Target, the ribonuclease P protein component from Bacillota: MKKAYRIKKADEFTEIIKNRQFYKSKGIILYVRKRKEDIPRVGITVKKKIGNAVVRNKVKRQVRMMVQEIYSFEEDFDSILLIREDYLENDYKNNKNNLERIVKQVRIKK

Starting nanobody, numbered sequentially along the chain: EVQLVESGGGLVKPGGSLRLSCAASGFTISTYDMAWFRQAPGKEREFVSAIFSDGNTMYVDSVKGRFTISRDNAKNSLYLQMNSLRAEDTAVYYCAAFEDIDDDGPPKDYWGQGTLVTVSS

Predicted structure:
Amino acid sequence: MKKAYRIKKADEFTEIIKNRQFYKSKGIILYVRKRKEDIPRVGITVKKKIGNAVVRNKVKRQVRMMVQEIYSFEEDFDSILLIREDYLENDYKNNKNNLERIVKQVRIKK
Amino acid sequence: EVQLVESGGGLVKPGGSLRLSCAASGFTISTYDMAWFRQAPGKEREFVSAIFSDGNTMYVDSVKGRFTISRDNAKNSLYLQMNSLRAEDTAVYYCAAFEDIDDDGPPKDYWGQGTLVTVSS
């Protein structure tokens, strides 16, 4: 199994977002920074505007499965996935394809 | 020692059915999110279905209405009932277990070695 550390601390989320390197698709913004540890870390945040706790949990579960499909866990960057309300306008496959496209665009210079 | 062991794969004609099993040992599946993934030759691994610790299920659209995920906590086993099989369902199917998302530590993921499903006339 590929292993990844999850980003769960609010201050670490803020730190990555302030790094100002991001990639957008419909429903998903990917914020990145140079990887801090030996394995990439991935955090997922779902905007409260998307819906109630049930809806947000469902979306978070979907995105976690997409991450398992898309990430090799050898990436040289940490990620925050910000999920916006227009995510709900697409099905799983389309959202996954959009996420995969932007993940593959990431370039980090050391 | 933690293990996930898949079984039930085989050769089946289009339109047929198979039931995959995944026996877990070394941990209790009821507190984990359980999932099936598959990988066809020359393709990337793709998500198929999940059953979460709270009992909710999720399916990729291409298998909805044909596949049913379930678990038996007493037997510590995960199942995938696959009906109306198509050639595009041909793949190695993997059982996976994911630690609860609210855990502060690194996620502990467990994967089986896979069971081959071939759908061919």

All structures and outcomes here come from comparing computed predictions, and none is measured.

## Candidate 1: Pro106

Q: What does p.Pro106Tyr, in the binder's CDR3, do to the starting design?

A: It is predicted to impair binding. Pro106 rests against target Tyr5, whereas the tyrosine variant cannot be placed on the target with confidence, so its contacts offer no explanation. The starting design remains the current lead.

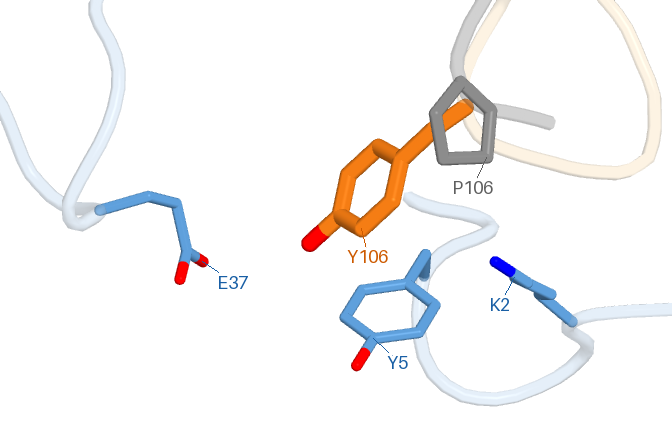
The p.Pro106Tyr site, with the old side chain in gray, the new one in orange, and target Lys2, Tyr5 and Glu37 in blue. The close-ups each come from a single predicted structure, whose polar contacts are dashed; the text follows the consensus of the predictions, so the two can differ.

## Candidate 2: Phe98

Q: How does p.Phe98Leu in CDR3 compare with the current lead?

A: It comes out behind in the prediction. Phe98 lies against Met65 and Gln68 on a target helix, and with leucine no reliable binding arrangement emerges. The smaller side chain may cover this surface less well than a flat ring.

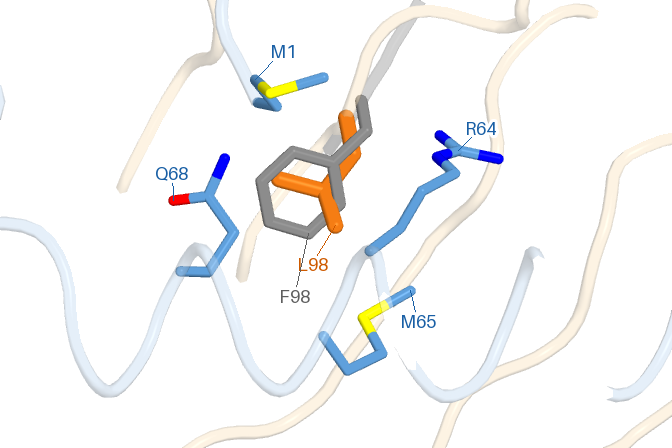
The p.Phe98Leu site beside target Arg64, Met65 and Gln68.

## Candidate 3: Pro106 and Pro107

Q: What happens when p.Pro106Tyr is joined by p.Pro107Lys in CDR3?

A: The pair is predicted to improve binding. Pro106 sat against target Tyr5, and Pro107 against Ala4, Tyr5 and Arg6. Tyr106 now makes a backbone-to-backbone hydrogen bond with target Tyr5, hydrogen-bonds to the backbone of Arg64, and nestles against Arg64, Val67 and Gln68. Lys107 only grazes target Lys3, Ala4 and Tyr5.

Since tyrosine alone fell behind, removing the rigid proline next door may let the loop bring the ring to the helix. Both replacements are carried forward in the current lead.

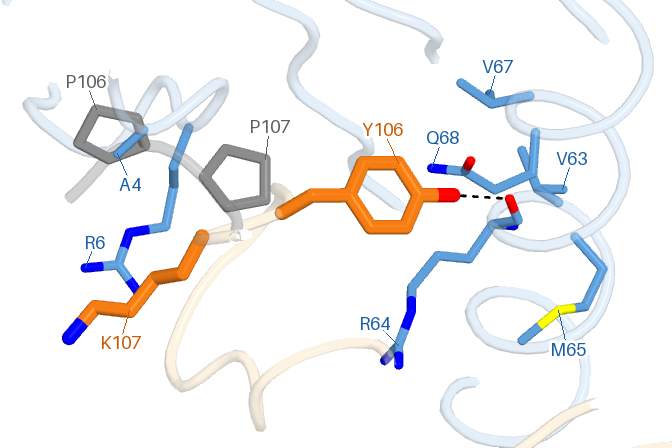
Replacements p.Pro106Tyr and p.Pro107Lys near target Ala4, Arg64, Val67 and Gln68, with the old binder overlaid on the new pose.

## Candidate 4: Asp54 and Asp102

Q: What is expected of p.Asp54Thr in CDR2 with p.Asp102Ser in CDR3?

A: They are expected to hurt badly. Asp54 forms a salt bridge with target Arg61, while Asp102 merely brushes target Arg6. The variant has no dependable placement. Losing the charge pair is a plausible cause, though neither replacement is tested alone.

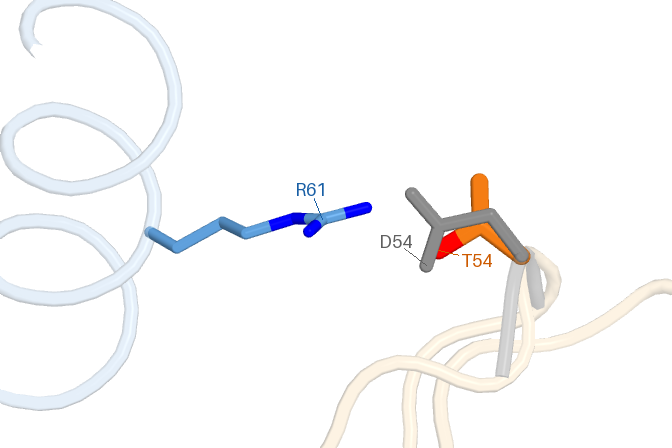
The p.Asp54Thr replacement beside target Arg61, overlaid on the earlier pose.

## Candidate 5: Gly105 and Tyr106

Q: How does CDR3 respond to p.Gly105Tyr with p.Tyr106Asp?

A: This candidate falls behind in the prediction. The binder shifts, and the hydrogen bonds and helix packing of Tyr106 give way to a faint contact between Asp106 and target Lys3. Position 105 trades glancing contacts with target Arg6 and Val42 for one with Ala4. Binder Met58 gains contact with target Tyr92, apparently too little to compensate.

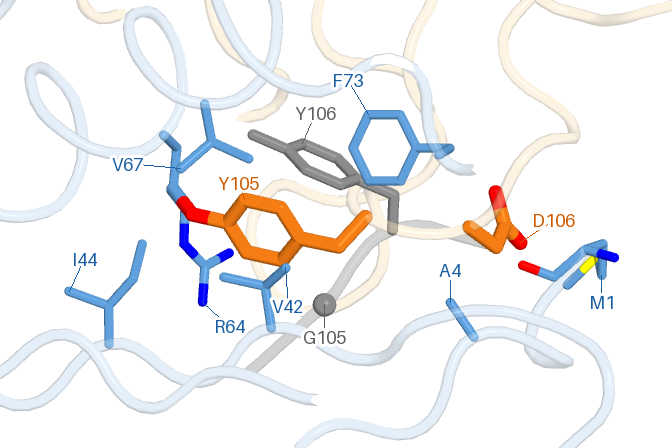
Replacements p.Gly105Tyr and p.Tyr106Asp with target Ala4, Val42, Arg64 and Val67, the old binder overlaid on the new pose.

## Candidate 6: Asp54 and Ile101

Q: Where does p.Asp54Phe in CDR2 plus p.Ile101Gln in CDR3 rank?

A: It comes out far behind in the prediction. The current lead pairs Asp54 with target Arg61 and sets Ile101 against target Arg64; the variant finds no convincing fit. Phenylalanine cannot form a salt bridge, and polar glutamine may suit arginine's hydrocarbon stem less well, so either could contribute.

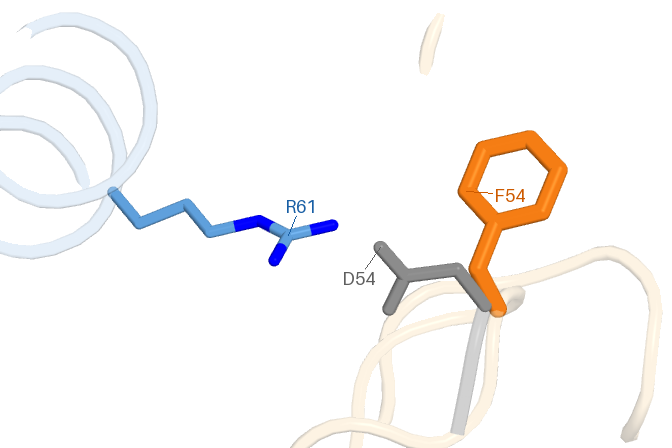
The p.Asp54Phe replacement facing target Arg61, overlaid on the earlier pose.

## Candidate 7: Met58 and Asp109

Q: What follows from p.Met58Tyr in CDR2 and p.Asp109Ser in CDR3?

A: Binding is predicted to be severely impaired. Met58 lies along target Arg61, Gln62 and Met65, and Asp109 hydrogen-bonds to target Gln68. The variant's position is uncertain. A rigid ring may fit the helix less easily than flexible methionine, but the two effects cannot be separated.

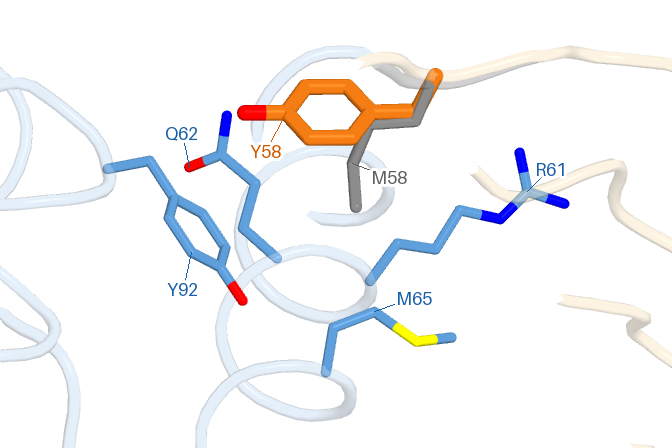
The p.Met58Tyr replacement among target Arg61, Gln62, Met65 and Tyr92, overlaid on the earlier pose.

## Candidate 8: Ala35 and Gly105

Q: How do p.Ala35Tyr in CDR1 and p.Gly105Trp in CDR3 fare?

A: They trail the current lead by a wide margin in the prediction. Ala35 lightly touches target Met65, and Gly105 skims target Arg6 and Val42. Large rings might crowd either site, although without a trustworthy modelled complex this remains a guess.

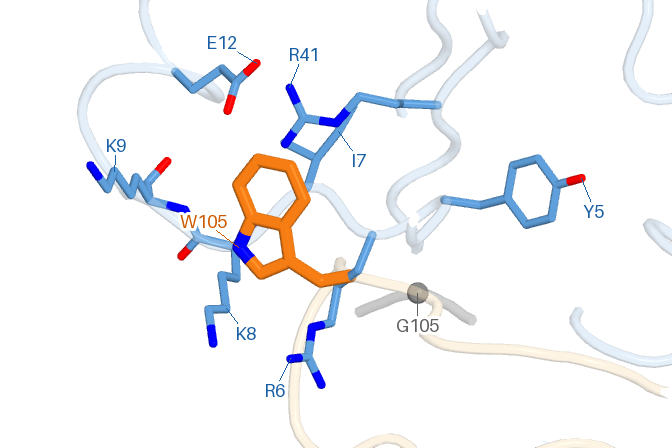
The p.Gly105Trp replacement near target Arg6, Lys9, Glu12 and Arg41, overlaid on the earlier pose.

## Candidate 9: Met58 and Lys107

Q: What if p.Met58Tyr in CDR2 comes with p.Lys107Trp in CDR3?

A: The combination is expected to hurt. Trp107 leans on target Ile44 and Arg64, whereas lysine made little contact, but Tyr58 meets target Tyr92 instead of Arg61, Gln62 and Met65. As the binder shifts, its Asp33 gains a salt bridge to target Arg61, and its Ala35 and Ala50 settle against Met65.

Meanwhile, framework Phe37 loses its packing against target Glu69, and framework Phe47 loses both its backbone hydrogen bond to Glu69 and its packing against Tyr92. These losses may outweigh the gains.

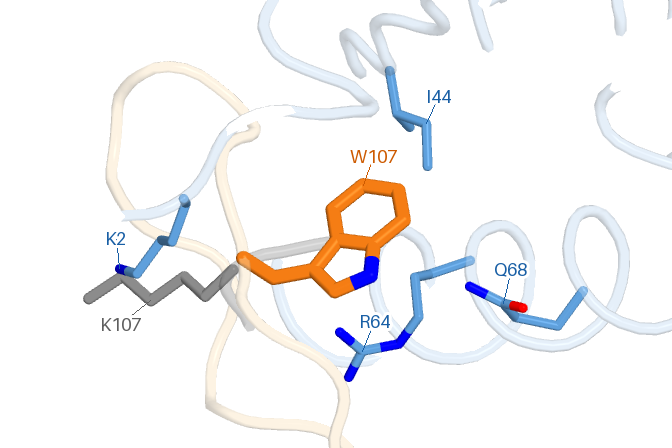
The p.Lys107Trp replacement with target Ile44, Arg64 and Gln68, the old binder overlaid on the new pose.

## Candidate 10: Asp102 and Asp104

Q: What is the effect of p.Asp102Trp and p.Asp104Met in CDR3?

A: They are predicted to impair binding greatly. Asp102 hardly reaches target Arg6, but Asp104 contacts target Gly43, Ile44 and Lys60, forming a salt bridge with the lysine. The variant cannot be docked reliably. Lost negative charge near a basic surface, added bulk, or both could be responsible.

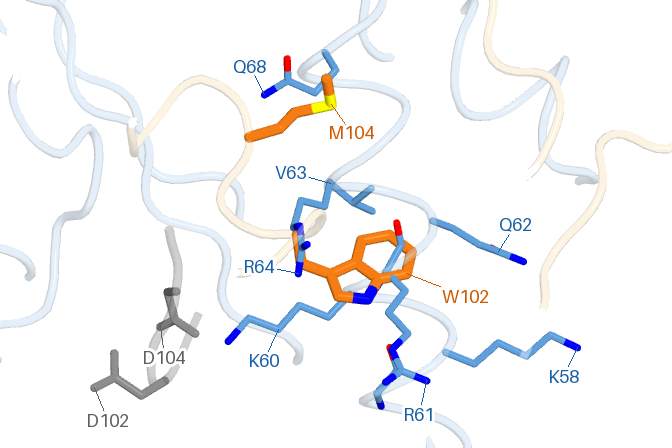
Replacements p.Asp102Trp and p.Asp104Met near target Lys60, Arg61 and Arg64, overlaid on the earlier pose.

## Candidate 11: Asp54 and Asp109

Q: Do p.Asp54Leu in CDR2 and p.Asp109Arg in CDR3 help or hurt?

A: They are expected to hurt a great deal. The side chains that bonded to target Arg61 and Gln68, respectively, are gone, and no clear binding mode remains. Every candidate lacking Asp54 so far trails badly, which suggests that its salt bridge matters, though each carries a second replacement.

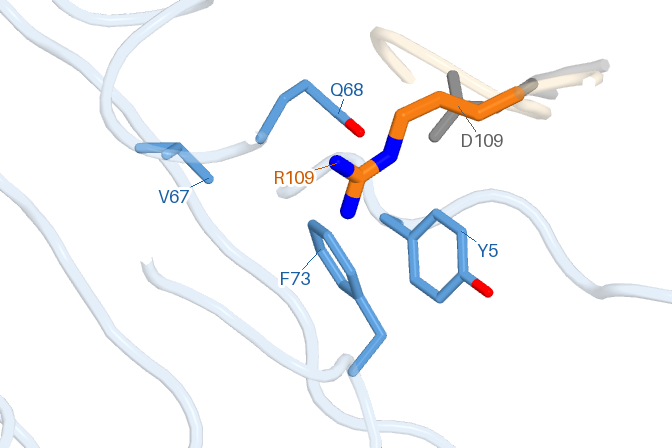
The p.Asp109Arg replacement near target Val67, Gln68 and Phe73, overlaid on the earlier pose.

## Candidate 12: Phe98 and Gly105

Q: How does the CDR3 pair p.Phe98Lys and p.Gly105Ala compare?

A: The prediction puts it far behind. Phe98 covers target Met65 and Gln68, while Gly105 scarcely meets target Arg6 and Val42. The variant has no credible placement. Given the leucine result at position 98, loss of the ring is a likely contributor.

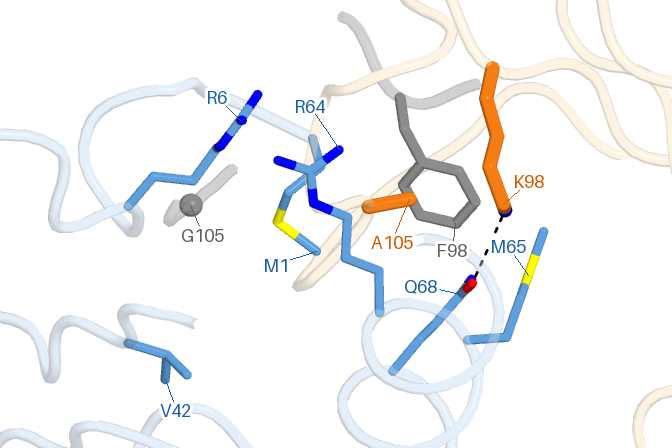
Replacements p.Phe98Lys and p.Gly105Ala with target Arg6, Val42, Met65 and Gln68.

## Candidate 13: Phe52 and Lys107

Q: What comes of p.Phe52Tyr in CDR2 with p.Lys107Val in CDR3?

A: Predicted binding is sharply impaired. Phe52 presses against target Arg61, whereas Lys107 only skirts the target's N-terminal residues. The variant's orientation is unresolved. Its closer contact makes position 52 the likelier cause, but this pair alone cannot show that.

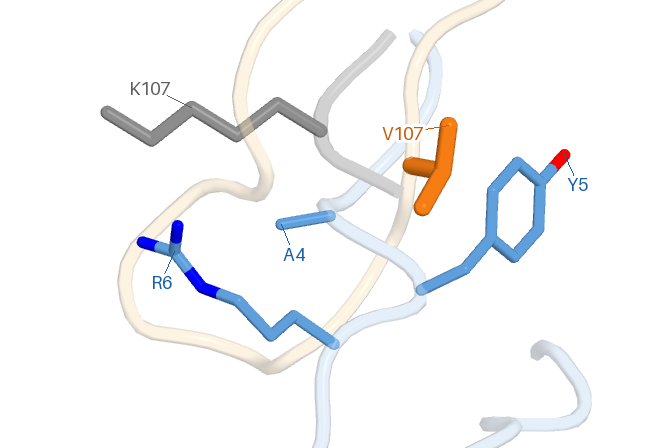
The p.Lys107Val replacement beside target Ala4, Tyr5 and Arg6, overlaid on the earlier pose.

## Candidate 14: Phe52 and Tyr106

Q: What do p.Phe52Met in CDR2 and p.Tyr106Ser in CDR3 do together?

A: They are expected to hurt severely. The binder gives up one ring against target Arg61 and another against Arg64, Val67 and Gln68, and no well-defined complex results. Aromatic faces can lie along arginine side chains, so either loss may matter.

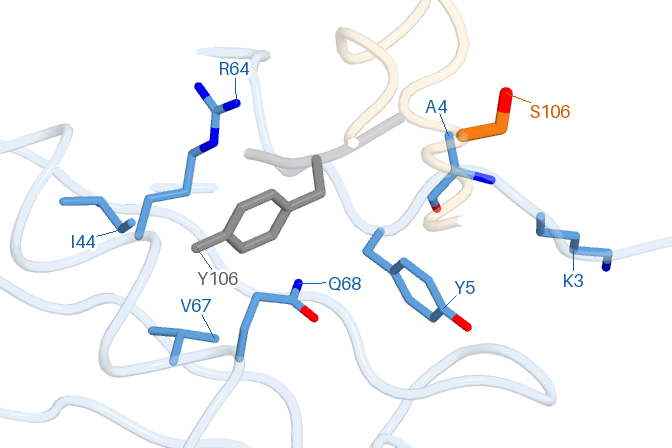
The p.Tyr106Ser replacement with target Tyr5, Arg64, Val67 and Gln68, overlaid on the earlier pose.

## Candidate 15: Phe52

Q: How does p.Phe52Tyr fare on its own?

A: It lands far behind the current lead in the prediction. Only a hydroxyl is added to the CDR2 ring that contacts target Arg61, yet the binder can no longer be positioned reliably. The site may lack room or a bonding partner for that group. This replacement could by itself account for candidate 13.

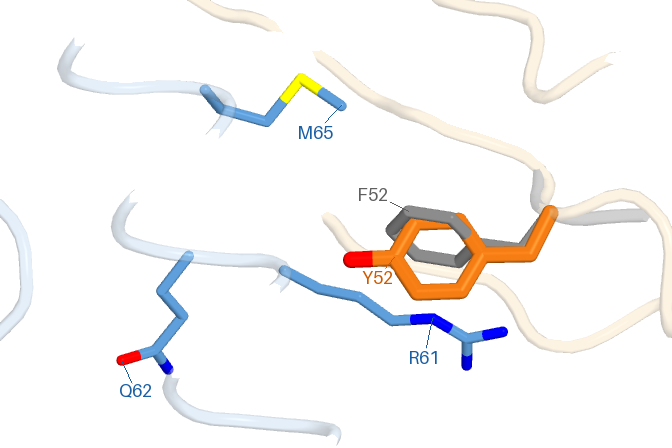
The p.Phe52Tyr replacement beside target Arg61, Gln62 and Met65, overlaid on the earlier pose.

## Candidate 16: Asp33 and Phe98

Q: What is predicted for p.Asp33Thr in CDR1 with p.Phe98Tyr in CDR3?

A: The pair is predicted to impair binding heavily. Threonine cannot keep the salt bridge from Asp33 to target Arg64, and tyrosine adds a polar tip to the ring against target Met65 and Gln68. The modelled complex is too uncertain to show which matters more.

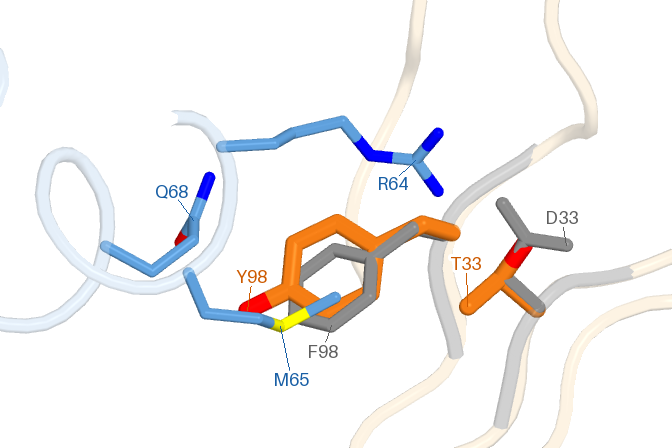
Replacements p.Asp33Thr and p.Phe98Tyr near target Arg64, Met65 and Gln68, overlaid on the earlier pose.

## Candidate 17: Phe52

Q: What does p.Phe52Pro do in CDR2?

A: It is expected to hurt greatly. Proline removes the aromatic surface against target Arg61 and restricts the backbone, and the variant has no secure placement. Together with the tyrosine and methionine variants, this suggests a specific preference for phenylalanine.

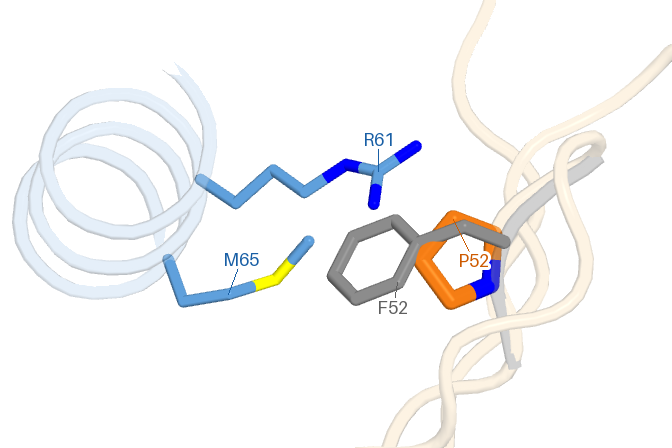
The p.Phe52Pro replacement with target Arg61 and Met65, overlaid on the earlier pose.

## Candidate 18: Asp104 and Gly105

Q: Where do p.Asp104Ser and p.Gly105Phe in CDR3 leave the design?

A: It comes out ahead in the prediction. The binder shifts, and Phe105 sits against Val42 on a target strand that glycine only brushed. Ser104 gives up aspartate's close packing and its salt bridge to target Lys60, making light contact with Tyr5, Lys9, Phe13, Val42 and Gly43.

New nonpolar contact may outweigh the lost charge pair, but neither replacement can be credited alone. Tyrosine, tryptophan and alanine at 105 fell behind with other partners, so context may matter. Both replacements join the current lead.

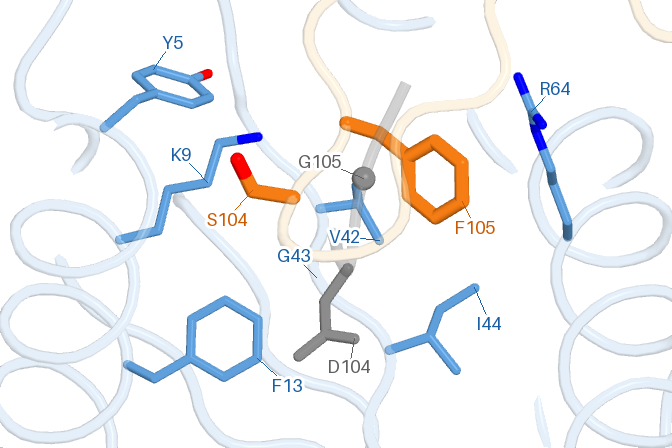
Replacements p.Asp104Ser and p.Gly105Phe with target Lys9, Phe13, Val42 and Gly43, the old binder overlaid on the new pose.

## Candidate 19: Asp109

Q: How does p.Asp109Ala in CDR3 affect the current lead?

A: It is predicted to improve binding. After the preceding shift, Asp109 makes only marginal contact with target Gln68. Ala109 fits against that residue and hydrogen-bonds to it through its own backbone, while binder Phe105 gains contact with target Lys9.

A small, nonpolar side chain may let the loop settle closer. Serine and arginine were tried here only in pairs and on an earlier lead, so they are not directly comparable. The replacement is kept.

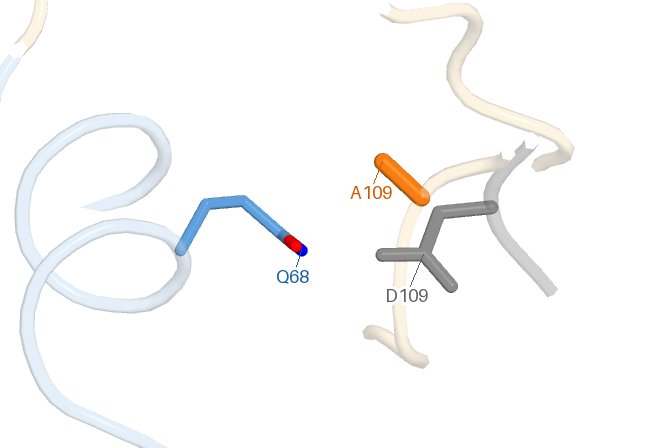
The p.Asp109Ala site beside target Gln68.

## The resulting design

Candidate 19 is the best overall and comes out far ahead of the start in the prediction. It carries p.Asp104Ser, p.Gly105Phe, p.Pro106Tyr, p.Pro107Lys and p.Asp109Ala, all in CDR3.

Its sequence: EVQLVESGGGLVKPGGSLRLSCAASGFTISTYDMAWFRQAPGKEREFVSAIFSDGNTMYVDSVKGRFTISRDNAKNSLYLQMNSLRAEDTAVYYCAAFEDIDDSFYKKAYWGQGTLVTVSS

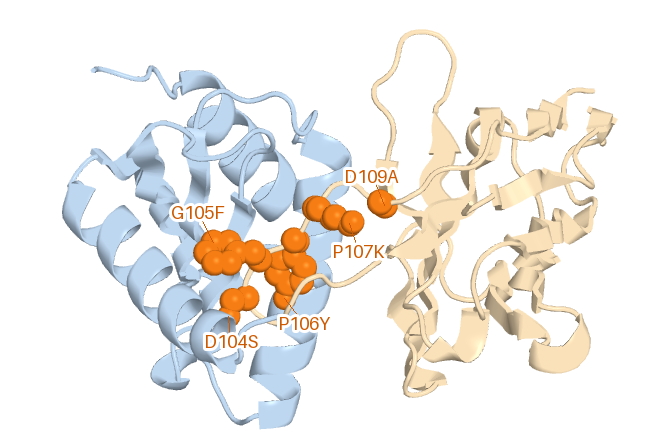
The whole final complex, with the target in pale blue, the binder in pale orange and side chains that differ from the start as orange spheres.

## What the predictions favor

Along the target helix from Arg61 to Glu69, the predictions favor nonpolar packing flanked by acidic side chains. Binder Phe37, Phe47, Ala50, Phe52 and Phe98 surround target Met65, and binder Met58 meets Gln62. Binder Asp33 and Asp54 form salt bridges with target Arg64 and Arg61, respectively. Single replacements support phenylalanine at 52 and 98; the case for the aspartates and methionine rests on contacts and paired replacements, and the framework positions are untested.

In CDR3, they favor two aromatic residues reaching the target's strands. Binder Phe105 ends up between helical Lys9, Glu12, Phe13 and Ile16 and strand residues Arg41, Val42, Gly43 and Ile80 of the target. Binder Tyr106 now pairs its backbone with target Val42 and lies against Ile44 and Arg64. The favored loop also has small side chains at 104 and 109 and lysine in place of proline at 107, with the backbones of 107 and 109 bonding to target Gln68.

The predictions argue against replacing binder Phe52, even with tyrosine, shrinking Phe98, or introducing Tyr106 while Pro107 remains. Less directly, they disfavor removing the charges at 33 and 54, putting tyrosine at 35 or 58, and exchanging an established Tyr106 for a small polar residue.